# Side-chain swaps in a nanobody designed against NifX

The target was the nitrogen fixation protein NifX from Paenibacillaceae.

Target sequence: MKVAFASKDGKRIDAHFGQCSSFSIFELKEEKYRWLESRTVHADSDTDEHDIRVARRVESIGDCTLLFVSSIGNDAVKQLMKDGIMILKVEPESEVIPQMDGLLNLLRERPPLWLVKAARRAGEWSD

Starting nanobody, numbered sequentially along the chain: QVQLVESGGGLVQAGGSLRLSCAASGYTSSIFEMGWFRQAPGKEREGVAAMNADSGSTLYADSVKGRFTISRDKGKNTVYLQMDSLKPEDTATYYCAALVLRPSSGLTYQWGQGTQVTVSS

This is the structural model for those sequences.
């Protein structure tokens, strides 16, 4: 499964979802994780409305199953939930790597039901 | 820190009902999710039911859907598991679990001590 972080520098979760300029993308598979890419969001136009800015970011992580973010508006929450993306709201400046370590430890011990569901949507539960 | 205290286990005949309780105390604002796991002898601990702390959204294992209901009180610091139509295969130690989300350590479980549920045929 792919995990997205609203993070400019890949170290800290530091951006509002609707204003985020890049996402740090990890793959969580077979009881390990790896960084995949820093996914830059296409530049906003000065004339773009809020809904367009949100839709651009939702599309940019459409292949992900989990999103860690420090703040997010209701419109974005609704769109992401419709796409089956689980949202984990964290305190601003929460560290990226510890969140991945926490997810890995949950998978190794006893995964919560929402994480089992997320893995099934990614096609990994049957593995 | 979060502390969890379970109660409500016991011996019941098949088809009967029990209600488990779990009271959380301490730094409860860090709780992302509360729920129940169970472990039968010789088996791995498995998720039974969970509730998101903010939204109250619920999830259930397929084996208990329609029979078990997770709920919480007004203070949101106590969760309940109503177990109806109990079967002998529901016999296990039931653990309350809090999934705690921290900035520098990520998601971690805090576990209760467990309460025994025994369903006789």
């Amino acid at each position: 499964m792919k995990v997205a972080f609203a993070s400019k520098d890949g170290k800290r979760i530091d951006a509002h979802f609707g204003q985020c300029s890049s996402f740090s993308i990890f793959e969580l598979k077979e009881e390990k994780y790896r960084w995949l890419e820093s996914r830059t969001v296409h530049a906003d136009s000065d004339t773009d409305e809020h809904d367009i800015r949100v839709a651009r970011r939702v599309e940019s992580i459409g292949d992900c199953t989990l999103l860690f973010v420090s703040s997010i508006g209701n419109d974005a929450v609704k769109q992401l939930m419709k796409d089956g993306i689980m949202i984990l709201k964290v305190e601003p400046e929460s560290e990226v790597i510890p969140q991945m370590d926490g997810l890995l430890n949950l998978l190794r011990e006893r995964p919560p039901l929402w994480l089992v569901k997320a893995a099934r949507r990614a096609g990994e539960w049957s593995d | 820190q979060v502390q969890l205290v379970e109660s409500g286990g016991g011996l019941v005949q098949a088809g009967g009902s029990l209600r488990l309780s779990c009271a959380a105390s301490g730094y409860t604002s860090s709780i992302f999710e509360m729920g129940w796991f169970r472990q039968a002898p010789g088996k791995e601990r498995e998720g039974v039911a969970a509730m998101n702390a903010d939204s109250g959204s619920t999830l259930y294992a397929d084996s208990v859907k329609g029979r078990f209901t997770i709920s919480r009180d007004k203070g949101k610091n106590t969760v309940y598991l109503q177990m109806d139509s109990l079967k002998p295969e529901d016999t296990a130690t039931y653990y309350c679990a809090a999934l705690v989300l921290r900035p520098s350590s990520g998601l971690t479980y805090q576990w209760g001590q467990g309460t025994q549920v025994t369903v006789s045929s």

All structures and statements about binding here come from computation, not experiment.

## 1. Tyr109→His

Tyr109→His, in the binder's CDR3, was predicted to boost binding over the starting design. Like tyrosine, histidine packed against the target's Leu106 and hydrogen-bonded to the Arg110 backbone, but its smaller ring leaned on Arg110 instead of Pro112. Less bulk may have suited this spot. The design became the template for further swaps.

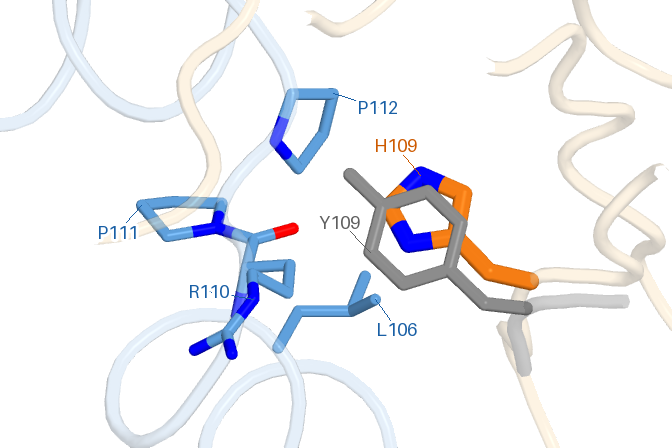
Tyr109→His (old side chain gray, new orange) beside the target's Leu106, Arg110, Pro111 and Pro112 (blue). Each close-up shows one of several predicted models, with close polar atoms joined by dashes; a bond that most other predictions lack is treated as absent in the text.

## 2. Gly106→Arg

Gly106→Arg, in CDR3, gave a much poorer predicted binder than the template. Glycine had only grazed the target, whereas arginine lay against its Pro98, Asp101 and Gly102. Elsewhere, the binder's Phe32 and Leu99 each lost a packing partner, and a backbone hydrogen bond to target Gln99 passed from Arg102 to Ser105. The loop may have needed glycine's small size or flexibility.

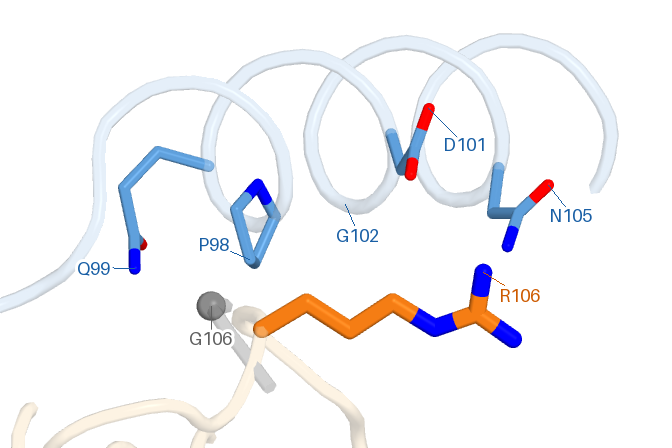
Gly106→Arg with target residues Pro98, Gln99, Asp101, Gly102 and Asn105.

## 3. Leu99→Ile

The CDR3 swap Leu99→Ile was predicted to diminish binding. Leucine had reached the target's Leu106, Pro112 and Trp114, while isoleucine, which branches closer to the backbone, kept only Pro112. New packing by binder Leu107 on target Gly102 and Leu103 apparently did not compensate.

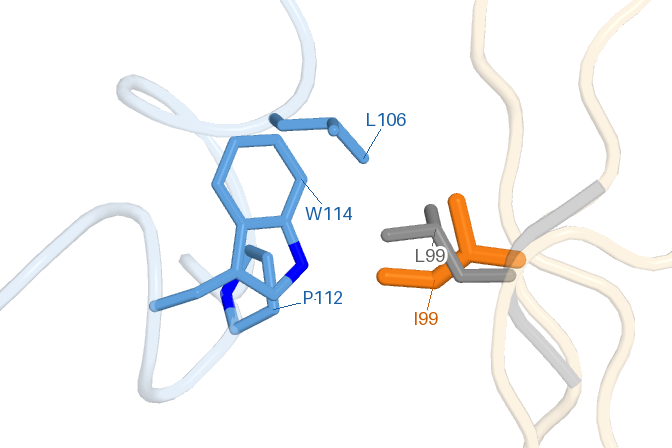
Leu99→Ile with the target's Leu106, Pro112 and Trp114.

## 4. Leu99→Phe

With Leu99→Phe, the design was a far poorer predicted binder. The ring retained target Leu106 but lost Pro112 and Trp114. Although the binder's Glu33 and Leu107 gained packing, its Pro103 and His109 each lost a hydrogen bond, suggesting that the larger side chain disturbed the seating of CDR3.

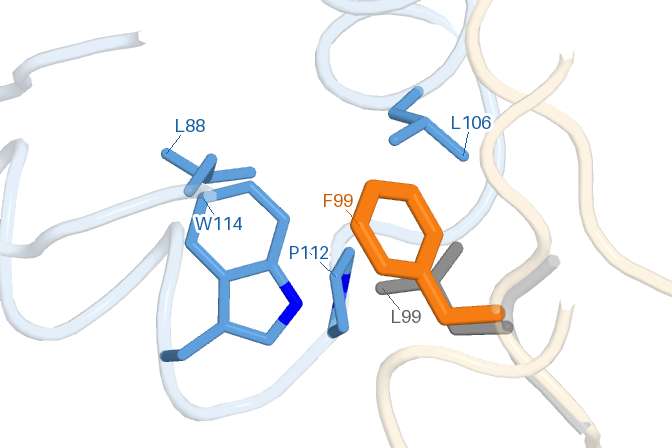
Leu99→Phe amid target residues Leu88, Leu106, Pro112 and Trp114.

## 5. Phe32→Gln

In CDR1, Phe32→Gln was predicted to diminish binding sharply. Phenylalanine had covered a hydrophobic patch formed by the target's Met86, Leu88 and Trp114. Glutamine merely brushed Leu88 and Lys89, its polar amide probably a poor substitute for a ring on that surface.

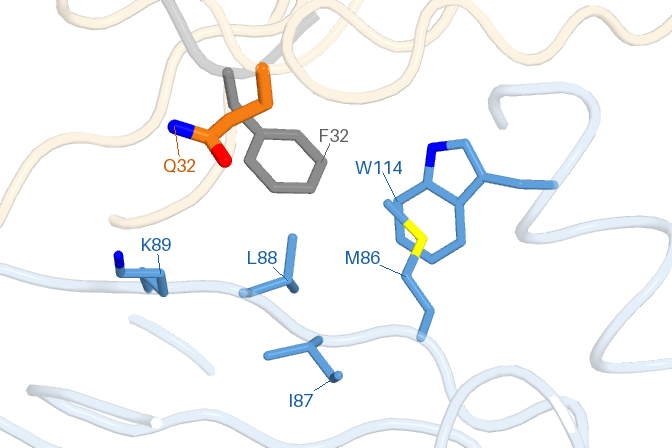
Phe32→Gln with the target's Met86, Ile87, Leu88, Lys89 and Trp114.

## 6. Ser104→Lys

Ser104→Lys, in CDR3, left predicted binding essentially unchanged. Both side chains made only glancing contact with the target's Glu95 and Pro98, and the added positive charge formed no salt bridge with the glutamate. The template kept serine.

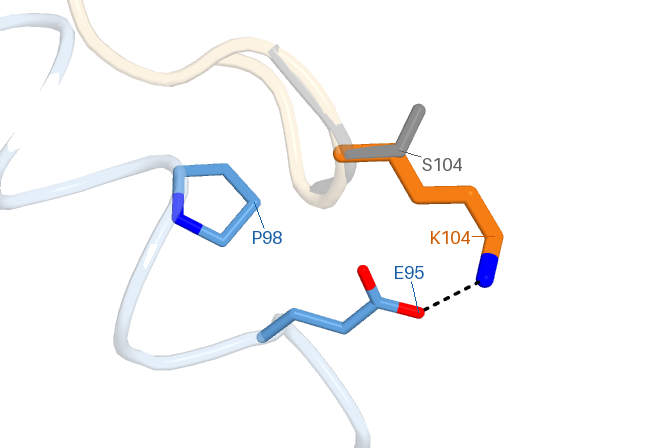
Ser104→Lys near target Glu95 and Pro98.

## 7. Leu107→Asn

A much poorer predicted binder resulted from Leu107→Asn in CDR3. Leucine had spanned the target's Leu88, Leu106 and Trp114, but asparagine reached only Leu106. Binder Leu99 also lost target Pro112, and binder His109 lost its hydrogen bond. A polar group seemed ill suited to these nonpolar surroundings.

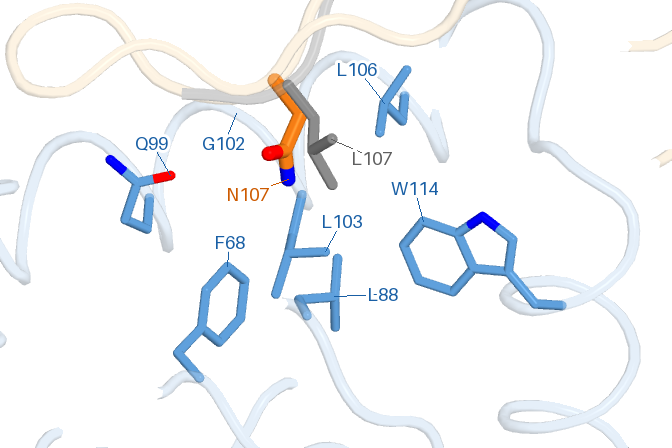
Leu107→Asn among target residues Phe68, Leu88, Gln99, Gly102, Leu103, Leu106 and Trp114.

## 8. Phe32→Val

Phe32→Val was predicted to diminish binding. Phenylalanine's contacts with target Met86, Leu88 and Trp114 disappeared, and valine made no lasting ones of its own. The loss was milder than with glutamine, but hydrophobicity alone seemed insufficient without the length to reach the patch.

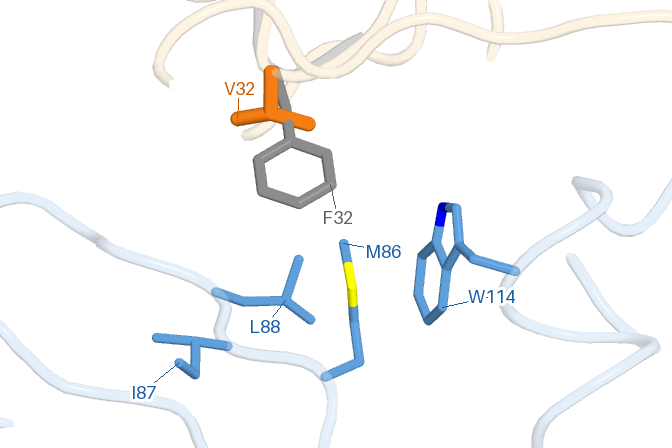
Phe32→Val opposite the target's Met86, Ile87, Leu88 and Trp114.

## 9. Leu99→Ile and Ser105→Asn

Together, the CDR3 swaps Leu99→Ile and Ser105→Asn produced a far poorer predicted binder. Isoleucine again held only target Pro112, and asparagine, like serine, scarcely met Pro98. Binder His109 gained a hydrogen bond to target Glu109. The drop exceeded that for Leu99→Ile alone, implicating Asn105 in this combination, though the contacts did not show why.

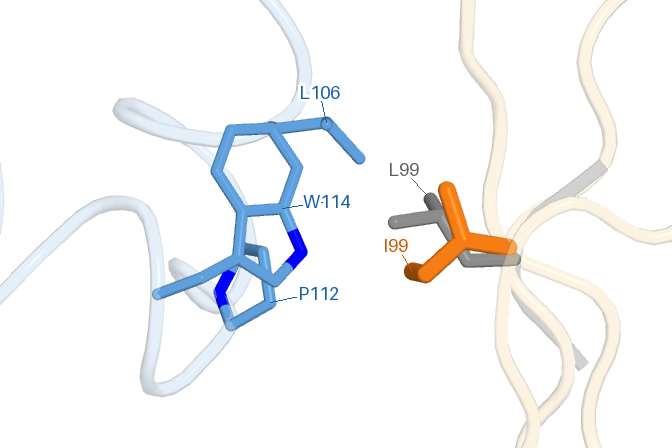
Leu99→Ile with target residues Leu106, Pro112 and Trp114.

## 10. Leu99→Thr and Leu107→Ile

Leu99→Thr combined with Leu107→Ile was predicted to boost binding. Threonine gave up the target's Leu106 and Pro112 but kept its packing on Trp114 and hydrogen-bonded to it, a role previously held by binder Glu33. Isoleucine retained target Leu106 and Trp114, exchanged Leu88 for the helix residues Gly102 and Leu103, and added a backbone hydrogen bond to Gln99.

The binder's Phe37 and Leu101 picked up target Pro112 and Leu88, respectively, while its Pro103 and His109 each lost a hydrogen bond. Neither swap was tested alone, so the gain belonged to the pair, and both entered the template.

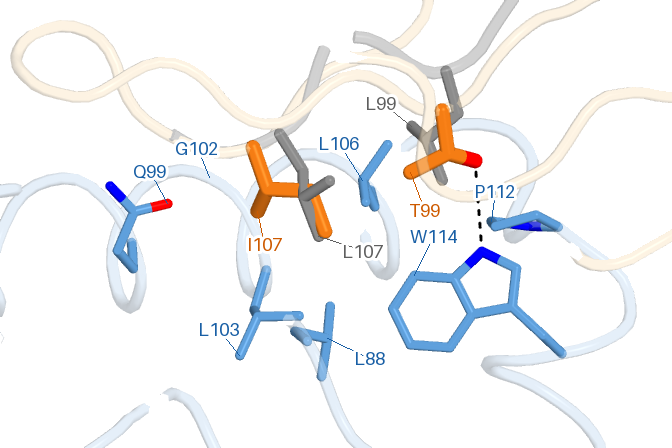
Leu99→Thr and Leu107→Ile with the target's Leu88, Gln99, Gly102, Leu103, Leu106, Pro112 and Trp114.

## 11. Leu59→Trp

The design carrying Leu59→Trp in CDR2 was a poorer predicted binder than the new template. Tryptophan preserved leucine's packing on target Leu113, Trp114 and Lys117 and extended it to Met86. These contacts did not explain the decline, although the bulky ring may have fitted less comfortably.

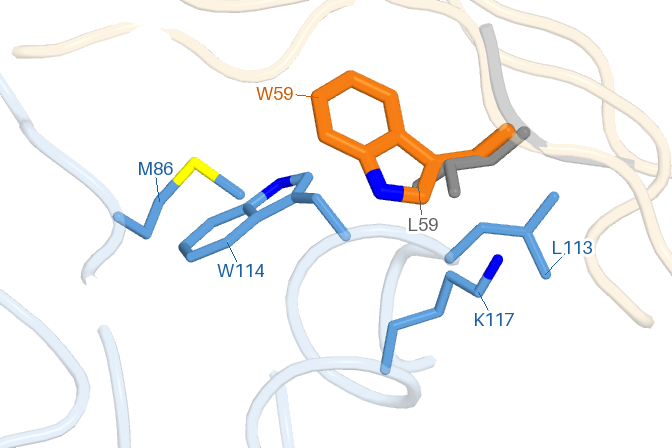
Leu59→Trp beside target Met86, Leu113, Trp114 and Lys117.

## 12. Phe32→Leu and Ile107→Ala

Pairing Phe32→Leu with Ile107→Ala was predicted to diminish binding greatly. Leucine reached the same target residues as phenylalanine, whereas alanine kept only Leu106, losing Gly102, Leu103, Trp114 and the backbone hydrogen bond to Gln99. The binder's Pro103 and His109 recovered their hydrogen bonds. Lost packing at binder position 107 was the likelier cause, but the swaps were not separated.

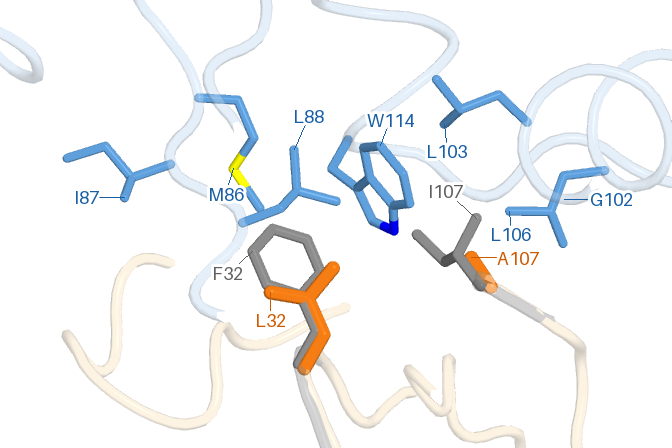
Phe32→Leu and Ile107→Ala with the target's Met86, Ile87, Leu88, Gly102, Leu103, Leu106 and Trp114.

## 13. Pro103→Ser

Predicted binding stayed about level after Pro103→Ser in CDR3. Serine kept the packing on target Ser94 and the backbone-to-backbone hydrogen bond with Glu95. It lost Glu91 but gained a backbone hydrogen bond to Gln99, perhaps an even trade. Proline stayed in the template.

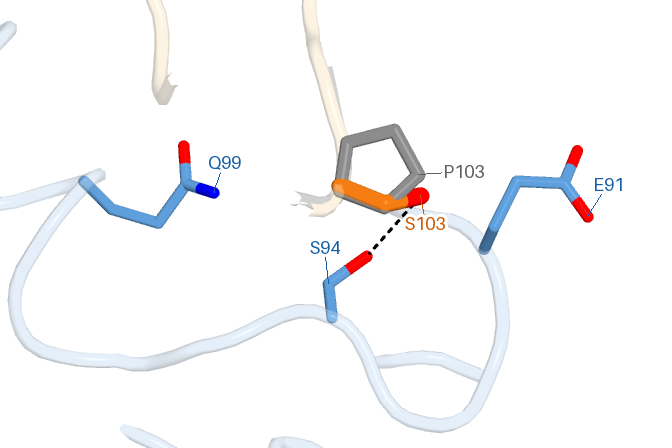
Pro103→Ser near the target's Glu91, Ser94 and Gln99.

## 14. His109→Thr

His109→Thr gave a better predicted binder. Histidine had rested on the target's Leu106 and Pro112, whereas threonine only skimmed Leu106, and binder Phe32 lost target Met86. The contacts did not account for the gain, though both favorable swaps at this position reduced its size, possibly relieving crowding. Threonine joined the template.

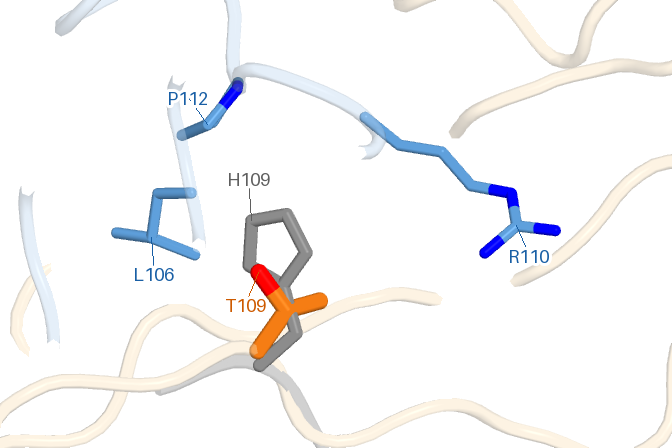
His109→Thr with target residues Leu106, Arg110 and Pro112.

## 15. Thr99→Val

Thr99→Val was predicted to diminish binding. Valine has nearly threonine's shape, with a methyl in place of the hydroxyl. It lost both the hydrogen bond and the packing with target Trp114 and touched Pro112 instead. Binder Glu33 resumed hydrogen bonding to Trp114, yet the result suggested that threonine's hydroxyl mattered. The template kept Thr99.

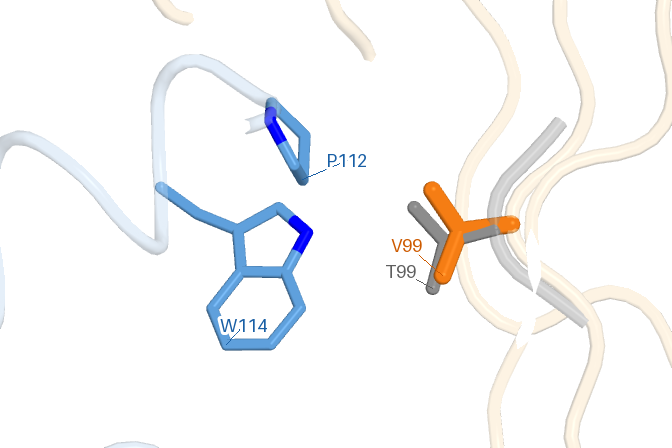
Thr99→Val beside the target's Pro112 and Trp114.

## What the predictions favored against NifX

Design 14 was the best overall. It carried Leu99→Thr, Leu107→Ile and Tyr109→Thr, had a confidently modelled interface, and was a far better predicted binder than the starting nanobody.

Final sequence: QVQLVESGGGLVQAGGSLRLSCAASGYTSSIFEMGWFRQAPGKEREGVAAMNADSGSTLYADSVKGRFTISRDKGKNTVYLQMDSLKPEDTATYYCAATVLRPSSGITTQWGQGTQVTVSS

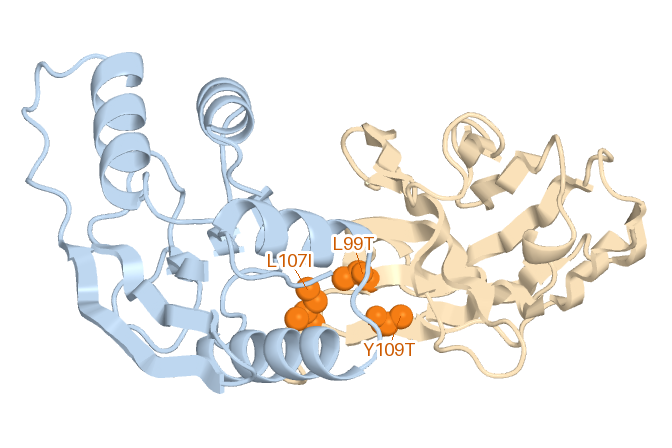
The final complex, with the target pale blue, the binder pale orange and side chains that differ from the start as orange spheres.

The predictions favored a binder that surrounded the target's Trp114 and covered the neighboring hydrophobic surface. At binder position 32, this meant a large nonpolar side chain such as phenylalanine, reaching target Leu88 and Trp114. At binder position 107, it meant a branched hydrophobe, with isoleucine lying along the target's Gly102, Leu103 and Leu106. Alongside that isoleucine, position 99 did best with threonine, which both packed on and hydrogen-bonded to Trp114. Leucine was preferred at binder position 59, glycine at 106 and a small residue at 109.

Around this core, the binder's CDR3 backbone hydrogen-bonded to target Glu95 and Gln99, and its framework residues Phe37, Arg45 and Trp111, which were never varied, packed on target Arg110. Binder positions 103 and 104 tolerated the swaps tried without benefit.

The predictions disfavored short or polar replacements at binder positions 32 and 107, and swaps at 99 that gave up contact with target Trp114. They also disfavored added bulk at binder positions 59, 99 and 106, even where it touched more of the target.